The binder covers a largely hydrophobic surface on a PqqD family protein from an Ignavibacteria bacterium. This surface runs from a helix and its flanking loops across neighboring strands to a second helix, with basic and polar side chains among the nonpolar ones.

Target sequence: MIKSIFKKLSKQKTRIQNQVNLYDLIPQRNFEYEINKENLVNILVPKFSNKFLVQNLLPRLKAPYIKIKLDEIGSAVWLEIDGQKNVGEIARQLEERFGERIQPIEERLAKFFAQLNSNKFITFKKKE

Starting minibinder, 92 residues: MDLEEFIEVFVDDLRSLPYIKVIEVDVDIEENDNGKASLRLEVRYKKFNGDEESFMLKIPLEAIFRFIDSDNEDEEEVFDAIEDLFDYIFEN

Computed backbone of the complex, before any changes:
Amino acid sequence: MIKSIFKKLSKQKTRIQNQVNLYDLIPQRNFEYEINKENLVNILVPKFSNKFLVQNLLPRLKAPYIKIKLDEIGSAVWLEIDGQKNVGEIARQLEERFGERIQPIEERLAKFFAQLNSNKFITFKKKE
Amino acid sequence: MDLEEFIEVFVDDLRSLPYIKVIEVDVDIEENDNGKASLRLEVRYKKFNGDEESFMLKIPLEAIFRFIDSDNEDEEEVFDAIEDLFDYIFEN
Repeated sequence: MIKSIFKKLSKQKTRIQNQVNLYDLIPQRNFEYEINKENLVNILVPKFSNKFLVQNLLPRLKAPYIKIKLDEIGSAVWLEIDGQKNVGEIARQLEERFGERIQPIEERLAKFFAQLNSNKFITFKKKE
Repeated sequence: MDLEEFIEVFVDDLRSLPYIKVIEVDVDIEENDNGKASLRLEVRYKKFNGDEESFMLKIPLEAIFRFIDSDNEDEEEVFDAIEDLFDYIFEN
């Protein structure tokens, strides 16, 4: 829900269009992952991405990856990302699994996918 | 690769890290008591929960030059300092 009415008419139109587009987007994982001892996802992020550092520094580190732990619902979302299902299809599968625990699902998934995208954990593909 | 380029790519990769937001990296060359120089990096960042923190690492320039030249098997000072940075940022 929009809490401020300042400049809202033009921003509201843009938000409505963006909301429709989100569920049609197909998320794609940018990093590998593992299942930890608590049966949750750890996203595995290499400490470096620059070519020289990856070749010469990363292999020499004791721990070459950062492990970003997701909670139960976040782990389930991450595991549904396959580069083929769109956000809407993922939402339906999560709603079936979690029921009331994931409500309000539209708002929660929109925020979660925005966080994943802004932190570069995923990339969105466009519908053709 | 020279020292300036090494610092640039290292800082660029730090700024690209997910989960945290690097706000500022302060880079300086500091002379030690024995007259030898060290690279000093102070990383100020915002954690996922919104808290701001900083961490300082210091690496002898000689160790960096040996690492850049690919001249040795024993650059533990470079590797240890980098591990300490990541341990502090992501394990706390």

The binder's first helix lies against target F48, S49, N50 and L53, and its second meets F52, N56 and L57. Its third spans target K47, F48, L57, R60 to A63, and I66, while binder loops reach V45, I68, Q115, N119 and F121. All structures and changes in binding here are predictions, not measurements. Each variant is made from the best design so far, called the template, and compared with it.

## Position 82

What does I to L at position 82, in the binder's third helix, do?

Result: Predicted binding is far weaker. I82 nestles among target F48, L57 and L61, whereas the leucine variant cannot be placed reliably on the target. Both side chains are hydrophobic and equal in size, so the fit may depend on where the chain branches. The template keeps isoleucine.

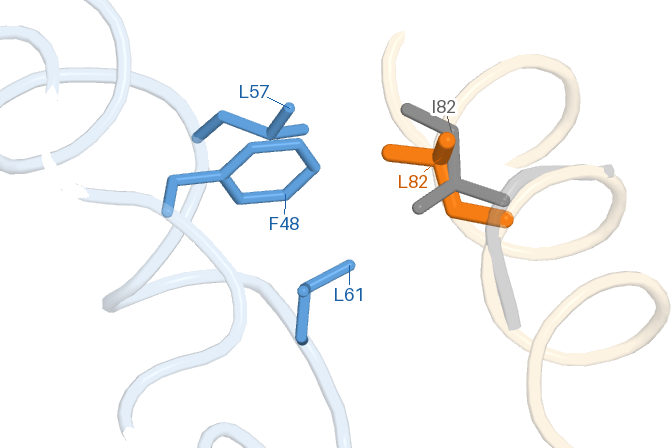
I to L at position 82, overlaid on the template's pose, with the old side chain gray, the new one orange and target F48, L57 and L61 blue. Throughout, dashed lines are the polar contacts of just the one model drawn; the discussion ignores those that don't recur across predictions.

## Position 13

How does D to N at position 13, in the first helix, fare?

Result: The variant is a poorer predicted binder and is dropped. D13 hydrogen-bonds to the backbone of target S49 and N50 and to the S49 side chain. Asparagine keeps those backbone bonds and adds one to target K47, but loses the serine side chain. Elsewhere, binder Y19 loses its backbone bond to target N119. A charged carboxylate probably suits this target loop better than a neutral amide.

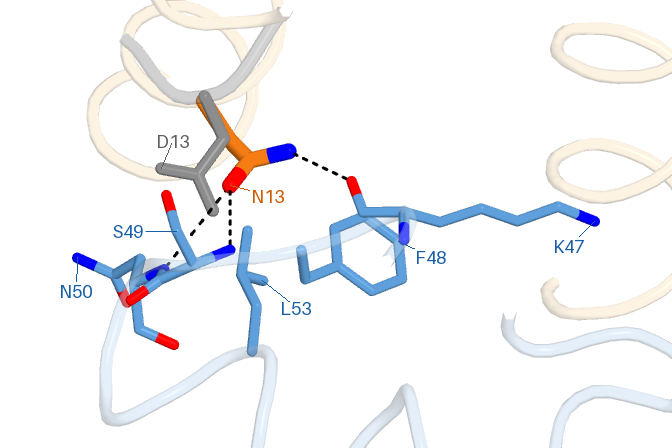
D to N at position 13, with target K47, F48, S49, N50 and L53.

## Position 90

What follows from F to Y at position 90, in the third helix?

Result: The change is predicted to strengthen binding and enters the template. Either ring rests against target I66. Binder P18 now touches I66 too, and the backbone of binder N72 bonds to target R60. The added hydroxyl has no evident bonding partner, so the benefit may come from a shift in how the binder sits.

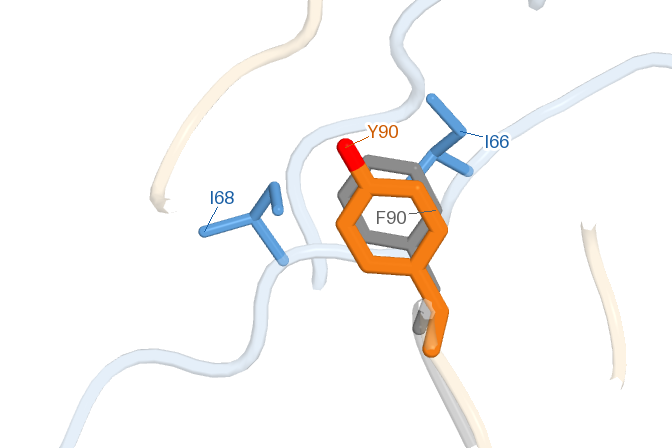
F to Y at position 90, beside target I66 and I68.

## Position 7

Does I to M at position 7, in the first helix, matter?

Result: Predicted binding is weaker, so I7 stays. Neither residue makes lasting contact with the target, and a new contact between binder D13 and target L53 does not explain the loss. Flexible methionine may support the binder's own fold less well.

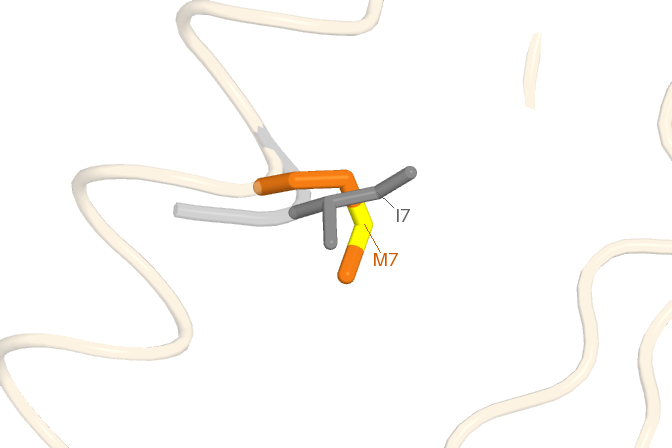
I to M at position 7, with no target residue near enough to show.

## Position 48

What happens with F to E at position 48, in a binder loop?

Result: This is a better predicted binder, and it becomes the template. The phenylalanine only grazes target Q115, while glutamate forms a hydrogen bond with it. A polar partner seems to suit that amide better than a ring does, even though binder E83 loses some contact with target K62.

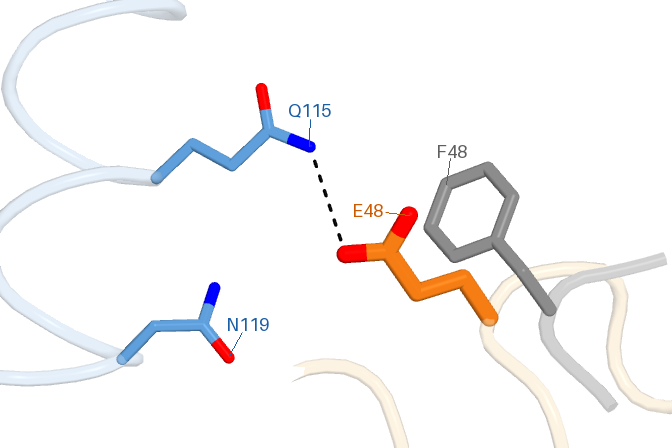
F to E at binder position 48, with target Q115 and N119.

## Position 29

What comes of I to V at position 29, in the first strand?

Result: Predicted binding is about the same, and the template stands. Neither side chain engages the target steadily. Binder F67 gains contact with target F52, and the backbone of binder E73 bonds to target R60, without evident benefit.

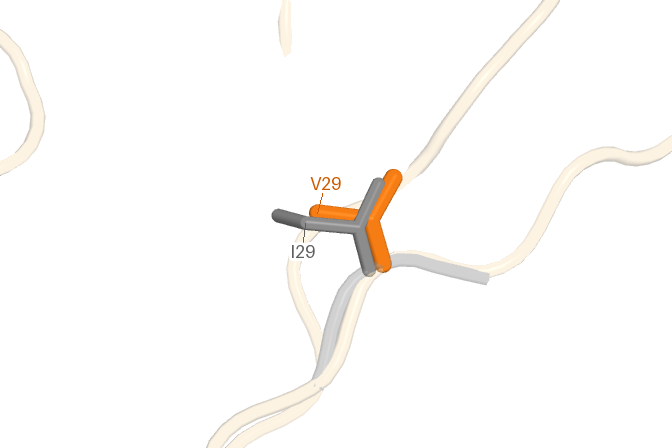
I to V at position 29, with no target residue close by.

## Position 46

How does a charge reversal in the second strand, K to E at position 46, turn out?

Result: It is predicted to destabilize the complex and is set aside. Neither residue has a steady partner on the target, and binder E83 regains contact with target K62, so the contacts leave the loss unexplained. Altered electrostatics within the binder are one possibility.

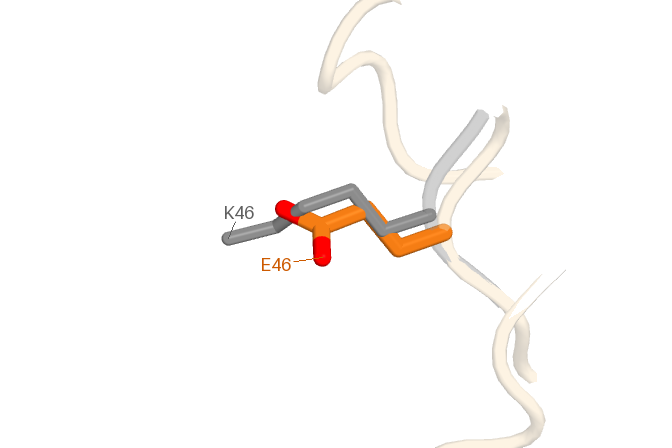
K to E at position 46, with no target residue within drawing range.

## Position 83

And what of E to K at position 83, in the third helix?

Result: The variant is a far poorer predicted binder. E83 forms a salt bridge with target K47, touches L61 and hydrogen-bonds to the backbone of K62 and A63. With lysine, no dependable arrangement of the complex emerges. Its positive group cannot accept those bonds and probably repels K47. The template retains glutamate.

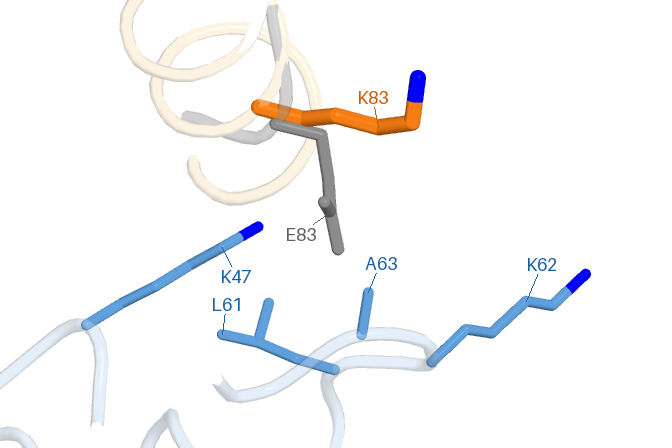
E to K at position 83, with target K47, L61, K62 and A63.

## Position 19

What is the effect of Y to M at position 19, in a binder loop?

Result: The change is predicted to stabilize the complex and is carried forward. Like tyrosine, methionine contacts target I68 and F121 and bonds through its backbone to N119, but it no longer presses against N119. Binder E48 gains a hydrogen bond to that asparagine, perhaps because the slimmer side chain leaves room.

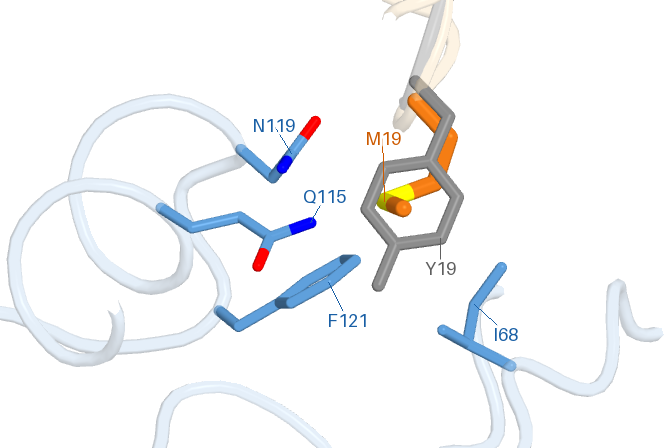
Y to M at position 19, with target I68, Q115, N119 and F121.

## Position 79

How does the complex respond to F to M at position 79, in the third helix?

Result: Predicted binding hardly moves, and F79 stays. The ring touches target L57, R60 and L61, while methionine misses L61. New contacts from binder F10 to target L57 and from binder F67 to target R60 may compensate.

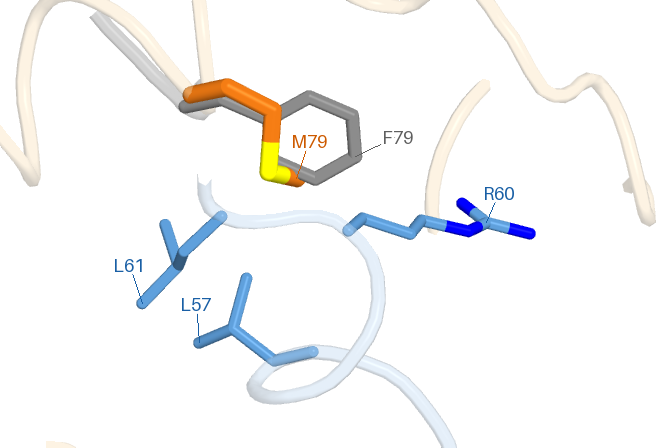
F to M at position 79, with target L57, R60 and L61.

## Position 67

Where does F to L at position 67, in the second helix, lead?

Result: The variant is a comparable predicted binder and is not adopted. Leucine keeps target N56 and L57 but gives up F52. Binder D71 gains a backbone bond to target R60, while binder E48 loses its bond to target N119. The ring appears dispensable here.

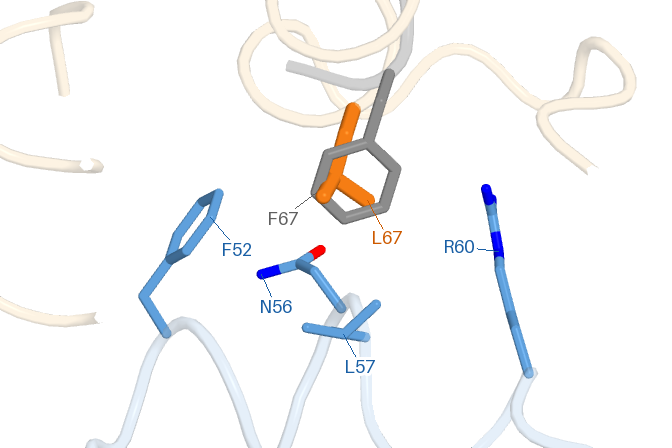
F to L at position 67, with target F52, N56, L57 and R60.

## Position 90 again

What does Y to M at position 90 do?

Result: It is predicted to weaken binding greatly, so tyrosine remains. Methionine still touches target I66, but binder P18 loses I66 and binder M19 loses its backbone bond to target N119. New contacts, including binder L17 with target K47, do not make up for this. The ring may help position the loop carrying P18 and M19.

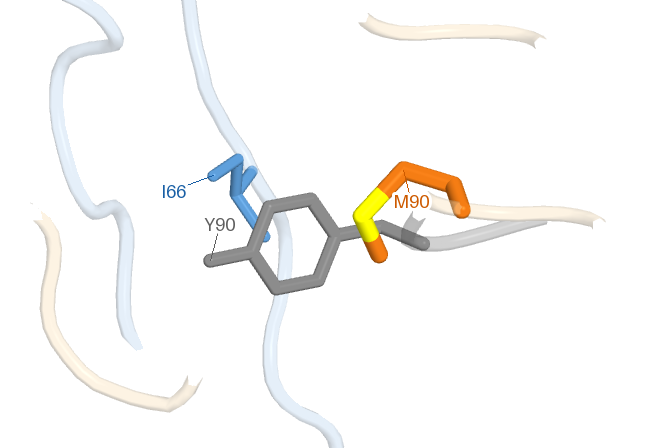
Y to M at position 90, beside target I66.

## Position 79 again

How does F to L at position 79 compare with the template?

Result: The two are about level in predicted binding, and the template is unchanged. Leucine keeps only target R60, losing L57 and L61, and binder F67 again picks up R60. The full reach of phenylalanine seems unnecessary here.

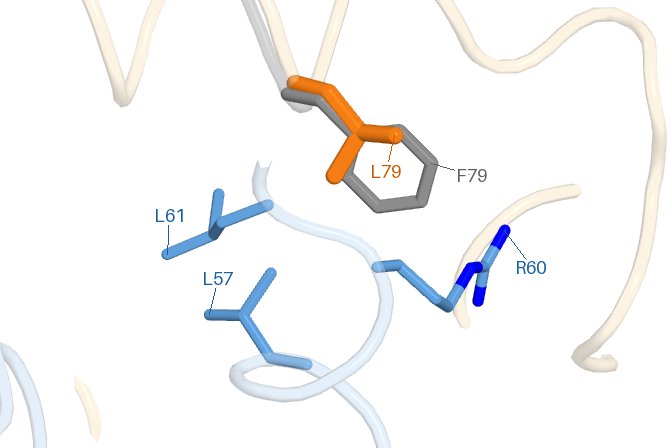
F to L at position 79, with target L57, R60 and L61.

## Position 71

What about D to P at position 71, in a binder loop?

Result: The change is predicted to leave binding much as it is, and is not kept. Aspartate only brushes target R60, whereas proline contacts N56 and bonds through its backbone to R60. Binder D74 also forms a salt bridge with R60. Lost contacts, from binder D13 to target L53 and from binder F79 to target L61, may offset these gains.

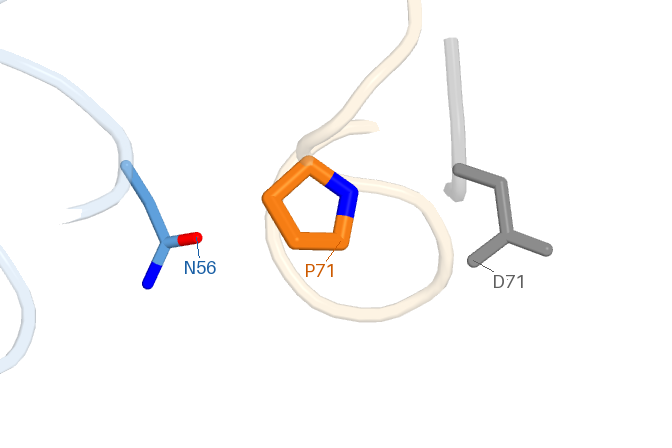
D to P at position 71, near target N56, with the template overlaid on the variant's pose.

## Position 6

Does F to Y at position 6, in the first helix, make a difference?

Result: Predicted binding is essentially unchanged, and F6 stays. The ring moves its contact from target L53 to F52, while binder F67 loses target N56 and binder I82 loses target F48. This spot seems to accept either aromatic residue.

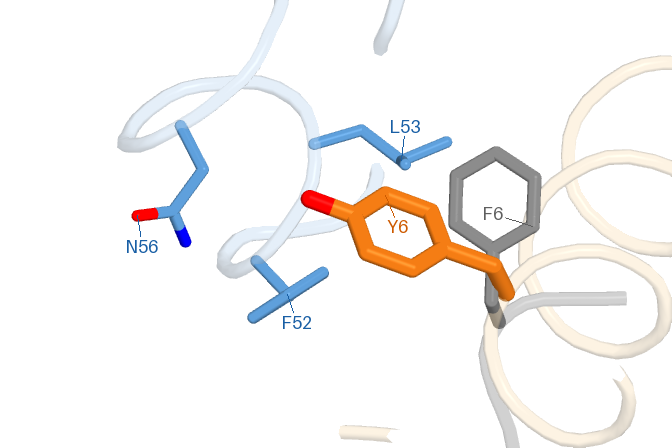
F to Y at position 6, with target F52, L53 and N56.

## Glutamate at position 90

What happens with Y to E at position 90?

Result: Predicted binding is much weaker, and the template keeps Y90. Glutamate still touches target I66 and adds a salt bridge to K47. Yet, as with methionine, binder P18 loses I66 and binder M19 loses its backbone bond to target N119. The repeated pattern suggests that an aromatic ring here supports that loop, and that a salt bridge cannot replace it.

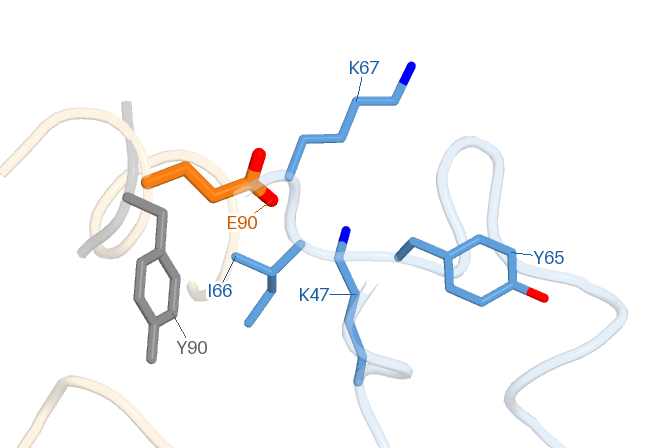
Y to E at position 90, with target K47, Y65, I66 and K67.

## What this target wants

The best design combines F to Y at position 90, F to E at position 48 and Y to M at position 19. It is a far better predicted binder than the start, and its interface is modelled with confidence.

Final sequence: MDLEEFIEVFVDDLRSLPMIKVIEVDVDIEENDNGKASLRLEVRYKKENGDEESFMLKIPLEAIFRFIDSDNEDEEEVFDAIEDLFDYIYEN

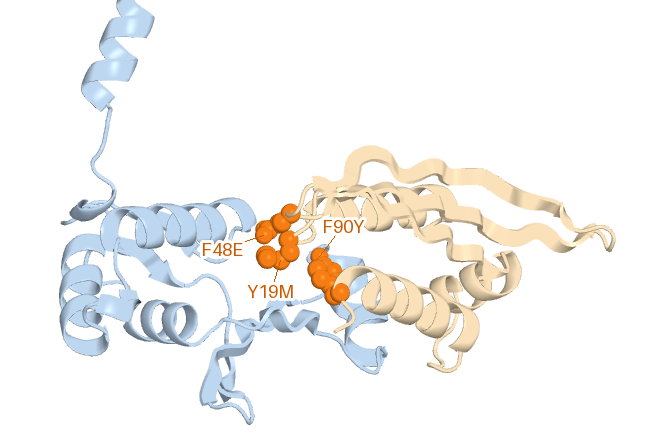
The final complex, with the target pale blue, the binder pale orange and the side chains that differ from the start as orange spheres.

The predictions favor hydrophobic contact held in place by acidic side chains. On the binder, that means isoleucine at 82 against target F48, L57 and L61, an aromatic ring at 90, preferably tyrosine, against target I66, and methionine at 19 against target I68 and F121. The favored acids are binder D13 at target S49 and N50, binder E83 at target K47 and the backbone of K62 and A63, and binder E48 at target Q115 and N119. Binder V9, F10, P18 and F86 add nonpolar contact, though no variant tests them.

Binder positions 6, 67 and 79 tolerate the other largely hydrophobic residues tried, as 29 tolerates valine and 71 proline. The predictions argue most strongly against leucine at 82, lysine at 83, and methionine or glutamate at 90. They also disfavor asparagine at 13 and, although neither has steady contact with the target, methionine at 7 and glutamate at 46.